Biochemist: The site on this holo-[acyl-carrier-protein] synthase from Clostridia mixes charged side chains, small hydroxyls and exposed aromatic rings. How does a nanobody cover the greasy parts without stranding polar groups away from water?

The target sequence is: MIYGIGVDTTSVSRIEKSMKSDSFMRRVFGADELCMFEKKNYSAETVAANFAAKEALSKALGCGIMGFSLCEAQALRGENGVPYYKLSGKLEETIKEKKLRCLLSLTHEGGFATAFAVLEEEEN

The starting nanobody is: QVQLQESGGGLVQAGGSLRLSCAVSGITVSTYDMYWYRQAPGKQRELVAIIFDDGGTLYADSAKGRFTISRDNTKNTVYLQMDNLKPEDTAVYYCNADVDDEEYWGQGTQVTVSS

Structural biologist: All the structures and binding outcomes here are computed, with nothing measured. Numbering runs sequentially along each chain rather than following an antibody scheme. At the start, the binder's F52 lies against target S23, F24 and R27, and its L58 against F24 and F51. Binder D33 and D61 form salt bridges with target R27 and K59. Each step is compared with the parent, the best design up to that point.

Biochemist: What comes of G to T at position 56, in CDR2?

Structural biologist: Computed binding goes down. G56 only grazes target S21, and with threonine the model finds no reliable pose. A branched side chain may be awkward in this version of the loop, though the contacts cannot show that.

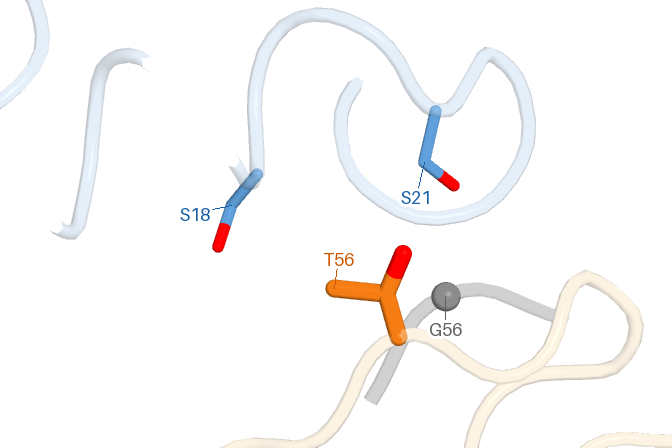
G to T at binder position 56 near target S18 and S21, with the old side chain gray, the new one orange and target residues blue. These views use one predicted model apiece and draw its polar contacts as dashes; the discussion ignores those that don't recur across predictions.

Biochemist: And D to E at position 33, in CDR1?

Structural biologist: That lowers computed binding. D33 pairs with target R27, and the variant has no convincing placement. Glutamate keeps the charge but adds a methylene, so the salt bridge probably depends on reach.

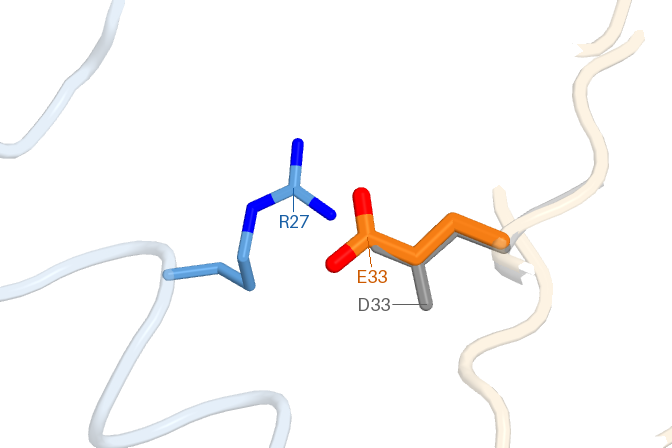
D to E at position 33, overlaid on the parent's pose, with target R27.

Biochemist: What about Y to T at position 35 with D to N at position 54?

Structural biologist: Computed binding falls, and the pose becomes uncertain. In the parent, binder Y35 in CDR1 has no consistent partner, while D54 in CDR2 hydrogen bonds to target S21 and the backbone of D22. Either substitution could be responsible.

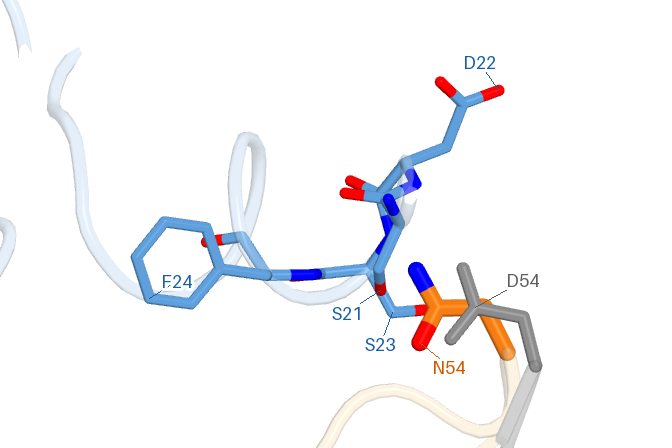
D to N at position 54, overlaid on the parent's pose, with target S21, D22, S23 and F24.

Biochemist: Y to D at position 59, in CDR2?

Structural biologist: Computed binding goes up. The tyrosine hardly reaches target R14, whereas aspartate forms a salt bridge and a backbone hydrogen bond with it. A carboxylate complements the positive guanidinium, which plausibly explains the gain. This design becomes the parent.

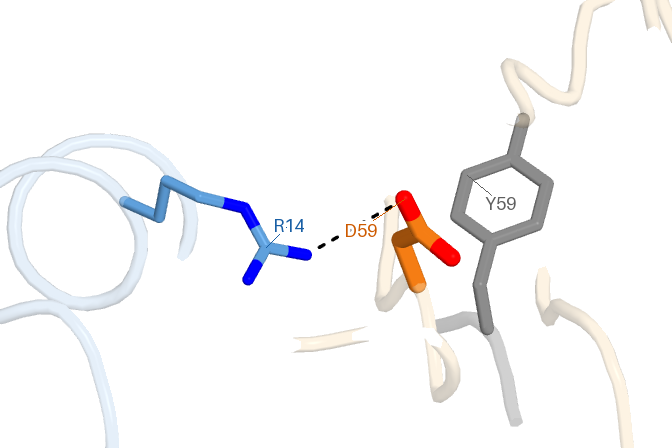
Y to D at position 59, with target R14.

Biochemist: How does F to D at position 52 fare?

Structural biologist: Computed binding goes down sharply. The CDR2 ring rests on target S23, F24 and R27, and with aspartate no dependable pose emerges. Even with an arginine nearby, a small charged group seems a poor replacement for that broad nonpolar face.

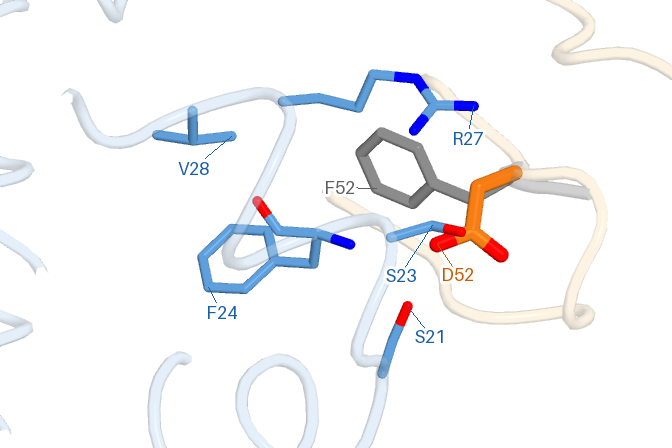
F to D at position 52, overlaid on the parent's pose, with target S21, S23, F24, R27 and V28.

Biochemist: Take L to H at position 58 together with D to G at position 101.

Structural biologist: Up goes computed binding. Like leucine, histidine sits against target F24 and F51, but its polar ring also hydrogen bonds to S18. In CDR3, D101 has no stable contact, and glycine just brushes target S69, E72 and K90. The binder also shifts: its framework Q44 gains hydrogen bonds to the backbone of target I5 and K59, while its Y37 leaves M66 and its D54 leaves S21. The credit cannot be divided, and both substitutions enter the parent.

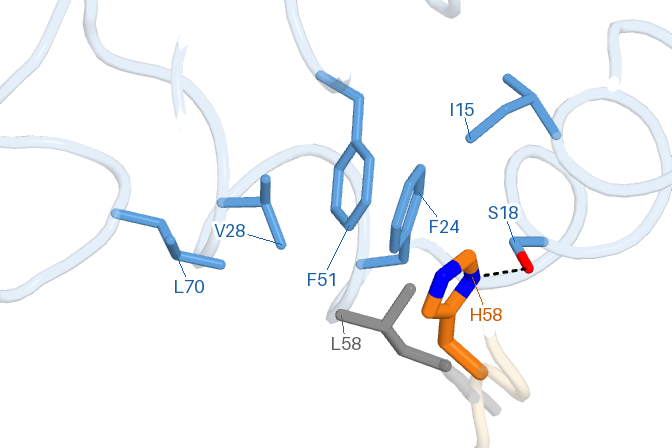
L to H at position 58, with target I15, S18, F24, V28, F51 and L70.

Biochemist: D to N at position 54, this time with H to N at position 58?

Structural biologist: There is a large drop in computed binding, with no trustworthy pose. In the parent, D54 now hydrogen bonds to target S23, and H58 spans S18, F24 and F51. Asparagines can still hydrogen bond, but the pair gives up a charge and a ring, and either may matter.

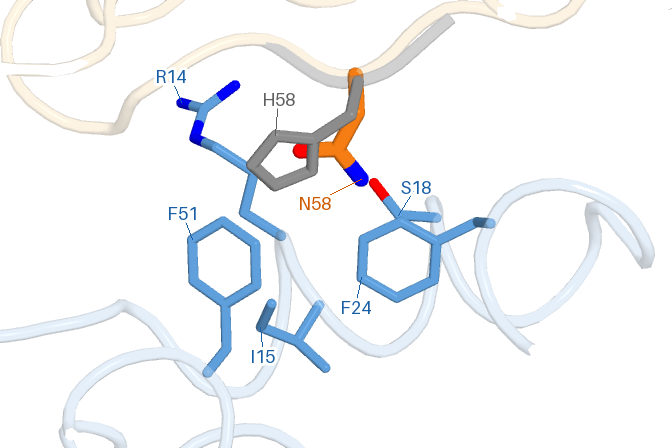
H to N at position 58, overlaid on the parent's pose, with target R14, I15, S18, F24 and F51.

Biochemist: What of Y to E at position 35 and D to E at position 54?

Structural biologist: Computed binding drops steeply, and the model cannot settle on a placement. The parent's Y35 only skims target L70, and its D54 bonds to S23. A charge near leucine could be costly, as could a longer acid at the serine; this step cannot separate them.

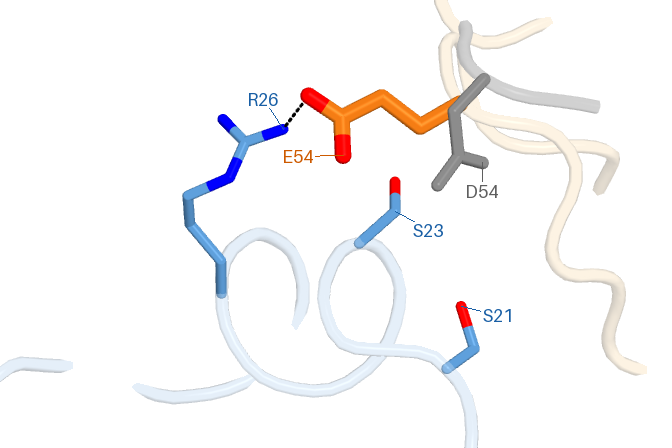
D to E at position 54, with target S21, S23 and R26.

Biochemist: Y to F at position 35, with F to S at position 52?

Structural biologist: Computed binding goes far down, leaving no credible pose. Position 35 loses only a hydroxyl, near target L70, while position 52 loses the ring covering S23, F24, R27 and V28. I suspect the ring, given the aspartate result, but the two change together.

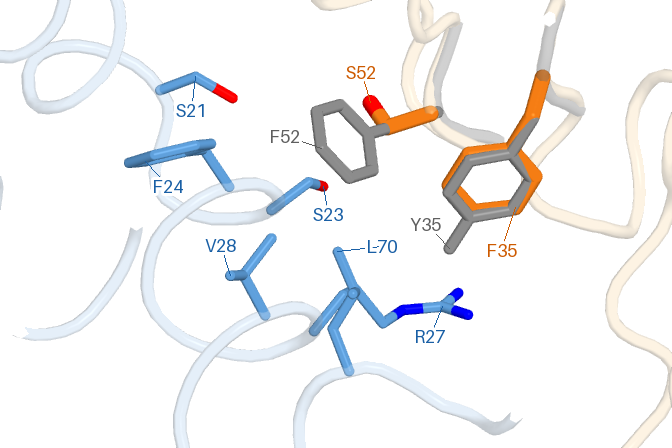
F to S at position 52 and Y to F at position 35, overlaid on the parent's pose, with target S21, S23, F24, R27, V28 and L70.

Biochemist: What does H to F at position 58 do?

Structural biologist: It takes computed binding down. Phenylalanine keeps target F24 and F51 and reaches I15, but cannot make histidine's hydrogen bond to S18. Binder T57 picks up a backbone hydrogen bond with that serine, while binder Q44 loses target I5 and L47 loses F51. A ring alone seems insufficient.

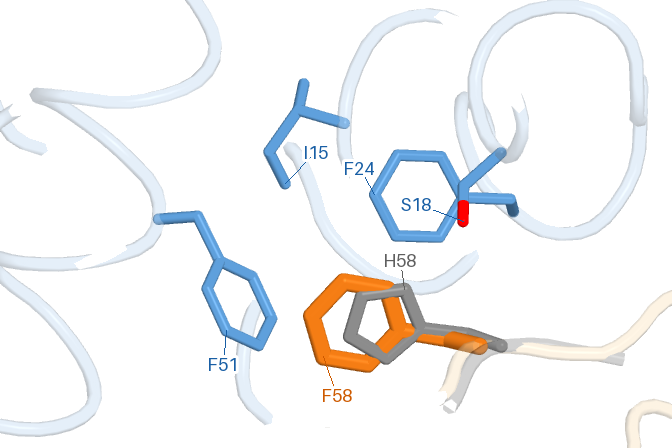
H to F at position 58, with target I15, S18, F24 and F51.

Biochemist: And H to I at position 58?

Structural biologist: Computed binding declines. Isoleucine touches target F24 and F51 but not S18, and the pose moves: binder Q44 exchanges I5 and K59 for C63, and D54 returns to S21 and D22. Both nonpolar replacements suggest that histidine's value lies in combining packing with a hydrogen bond.

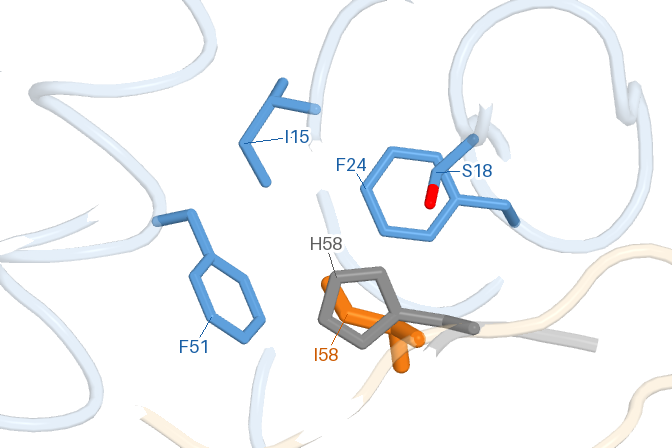
H to I at position 58, with target I15, S18, F24 and F51.

Biochemist: F to V at position 52?

Structural biologist: Computed binding goes down a long way, and the placement is no longer reliable. Valine is nonpolar but probably too short to span target S23, F24, R27 and V28. Aspartate, serine and valine all lack the ring's size and flatness.

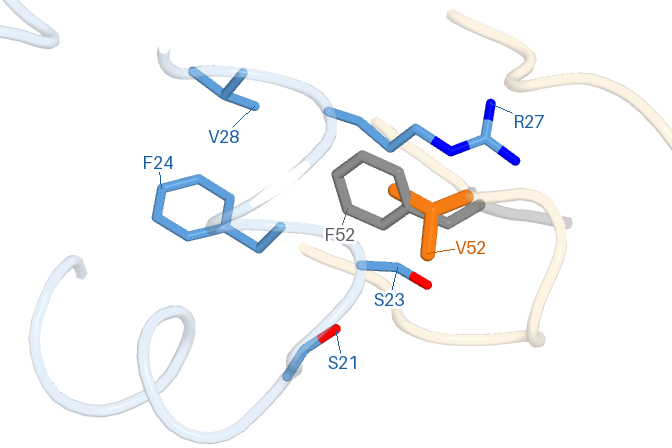
F to V at position 52, overlaid on the parent's pose, with target S21, S23, F24, R27 and V28.

Biochemist: What happens with D to Y at position 59?

Structural biologist: A large fall in computed binding. Restoring tyrosine removes the salt bridge with target R14, and no clear pose remains. That agrees with the earlier gain from aspartate and points to the charge as useful.

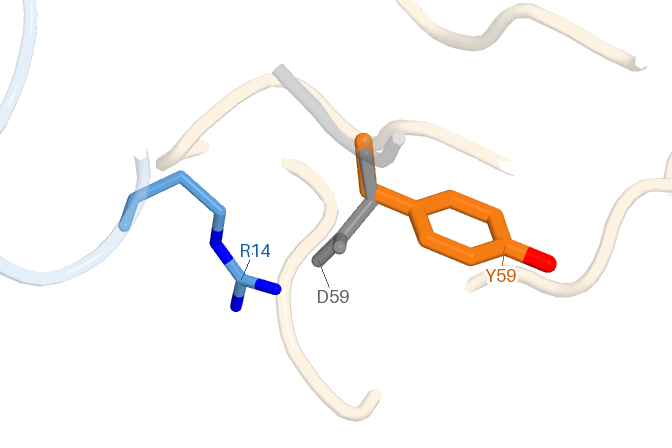
D to Y at position 59, with target R14.

Biochemist: G to H at position 56?

Structural biologist: Computed binding falls heavily, with no secure placement. Glycine makes only glancing contact with target S21, so little direct interaction is lost. The ring may crowd the loop, but that is conjecture.

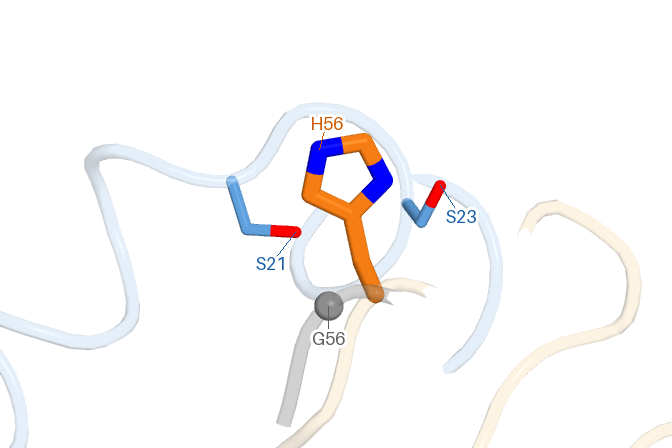
G to H at position 56, with target S21 and S23.

Biochemist: How about E to Q at position 103, in CDR3?

Structural biologist: Computed binding goes up strongly. Glutamate touches target F68 and hydrogen bonds to the side chain and backbone of S69. Glutamine gives up those bonds and lies along M66, G67 and F68. Elsewhere, binder D53 loses a salt bridge with target R27, and D33 packs less against it. The likely advantage is that a neutral amide costs less to bury on this largely nonpolar loop. Q103 is carried into the parent.

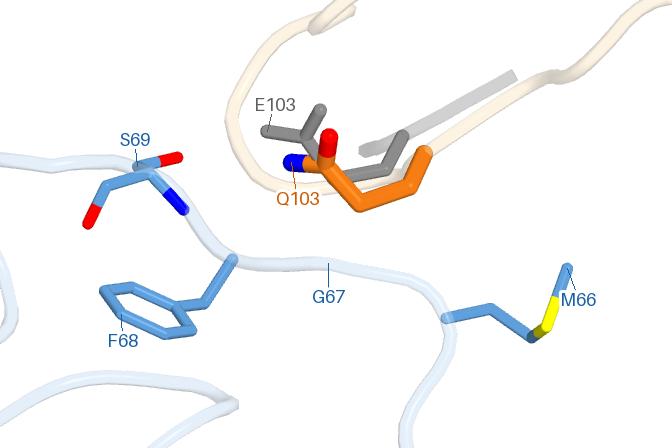
E to Q at position 103, with target M66, G67, F68 and S69.

Biochemist: What does G to T at position 56 do in this parent?

Structural biologist: Computed binding is essentially unchanged. Threonine packs against target S21 and hydrogen bonds to it, and binder D53 regains R27, yet there is no net benefit. The same substitution hurts the starting design, so its effect seems to depend on the surrounding residues and pose. The parent keeps glycine.

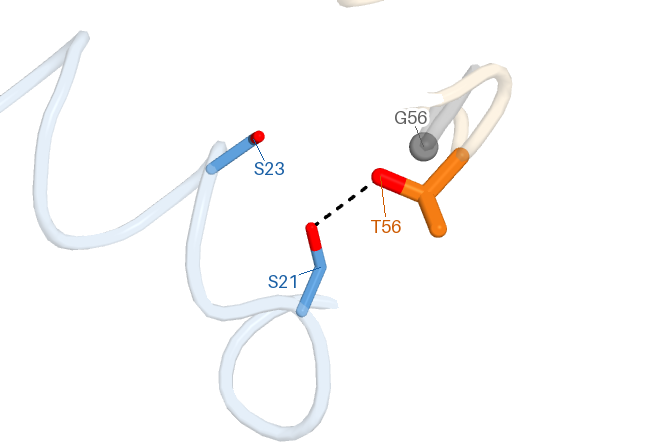
G to T at position 56, with target S21 and S23.

Biochemist: D to T at position 98 with E to D at position 102, both in CDR3?

Structural biologist: Computed binding goes down markedly. D98 hydrogen bonds to target S69, which threonine scarcely meets. The shorter acid at 102 keeps the salt bridge with target K90 but no longer packs against it. Binder L47 also leaves F51, while D53 gains R27. Either substitution could account for the loss.

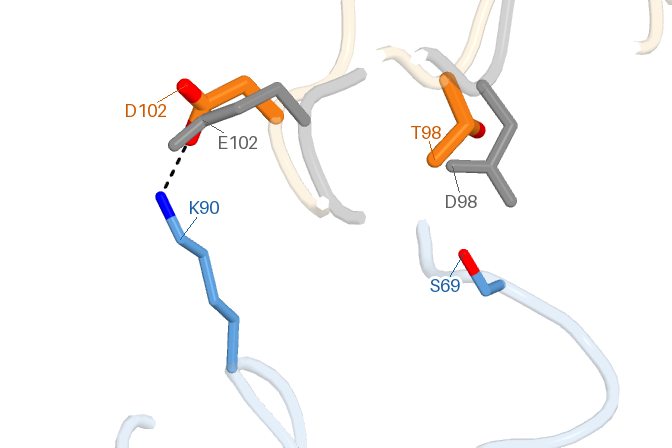
D to T at position 98 and E to D at position 102, with target S69 and K90.

Biochemist: And D to Q at position 98 alone?

Structural biologist: That sends computed binding far down. Glutamine still touches and hydrogen bonds to target S69, and binder D33 and D53 gain contact with R27, although Q103 comes off F68. The contacts don't readily explain so large a loss; aspartate's short reach or its charge may help position CDR3.

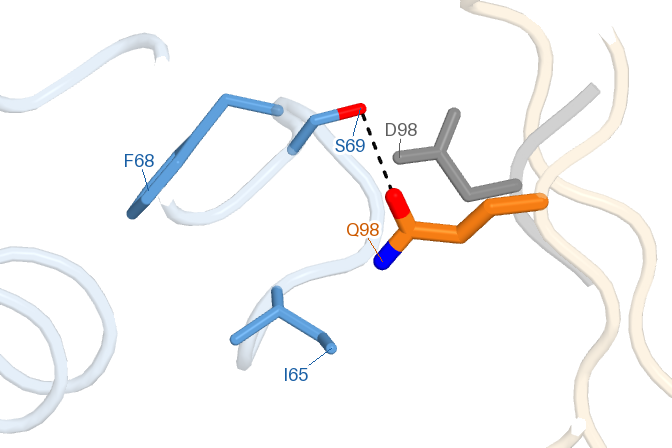
D to Q at position 98, with target I65, F68 and S69.

Biochemist: H to R at position 58 with D to F at position 59?

Structural biologist: Computed binding goes down by a wide margin, and no pose is convincing. The pair removes the histidine from target S18, F24 and F51, along with an aspartate that in this parent only grazes R14. Making the loop more positive near that arginine may be unfavorable, but neither substitution is isolated.

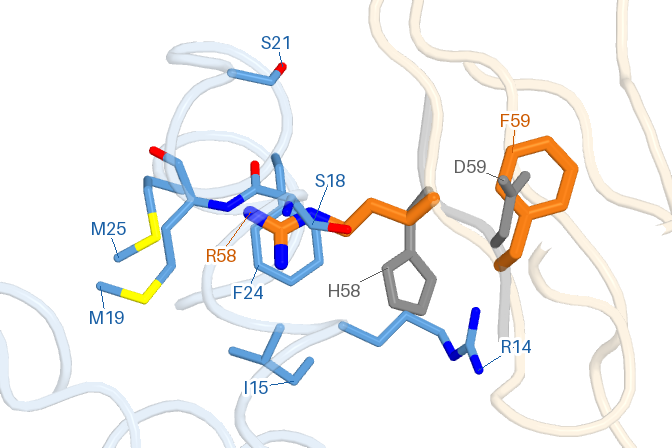
H to R at position 58 and D to F at position 59, overlaid on the parent's pose, with target R14, I15, S18, M19, S21, F24 and M25.

Biochemist: Which design comes out best overall?

Structural biologist: The one carrying H58, D59, G101 and Q103. Its computed binding is far above that of the start, and its interface is predicted with confidence.

Its sequence is: QVQLQESGGGLVQAGGSLRLSCAVSGITVSTYDMYWYRQAPGKQRELVAIIFDDGGTHDADSAKGRFTISRDNTKNTVYLQMDNLKPEDTAVYYCNADVDGEQYWGQGTQVTVSS

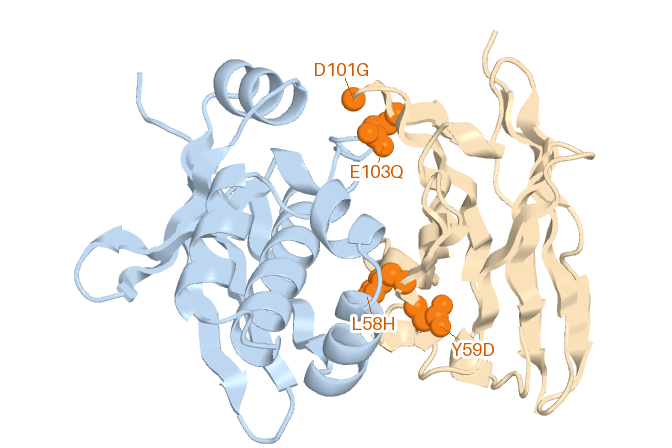
The whole final complex, with the target pale blue, the binder pale orange and side chains that differ from the start as orange spheres.

Biochemist: So what does this target want from a binder?

Structural biologist: The predictions favor two rings in CDR2: a broad, nonpolar F52 over target S23, F24, R27 and V28, and H58, which packs on F24 and F51 while hydrogen bonding to S18. Around them they favor short acids, with D33 at target R27 and D59 near R14, although it is framework D61 that holds the R14 salt bridge in the best design. Binder D54 bonds to target S23, but is never changed alone.

In CDR3, they favor neutral Q103 along target M66 to F68 and D98 at S69, with E102 paired to K90. The framework adds Q44 at the backbone of target I5 and K59, L47 on F51 and E55, and W105 on M66, none of them varied here.

The predictions argue against shrinking binder position 52, making 58 purely nonpolar, putting an aromatic ring at 56 or 59, lengthening the side chain at 33 or 98, and keeping a negative charge at 103.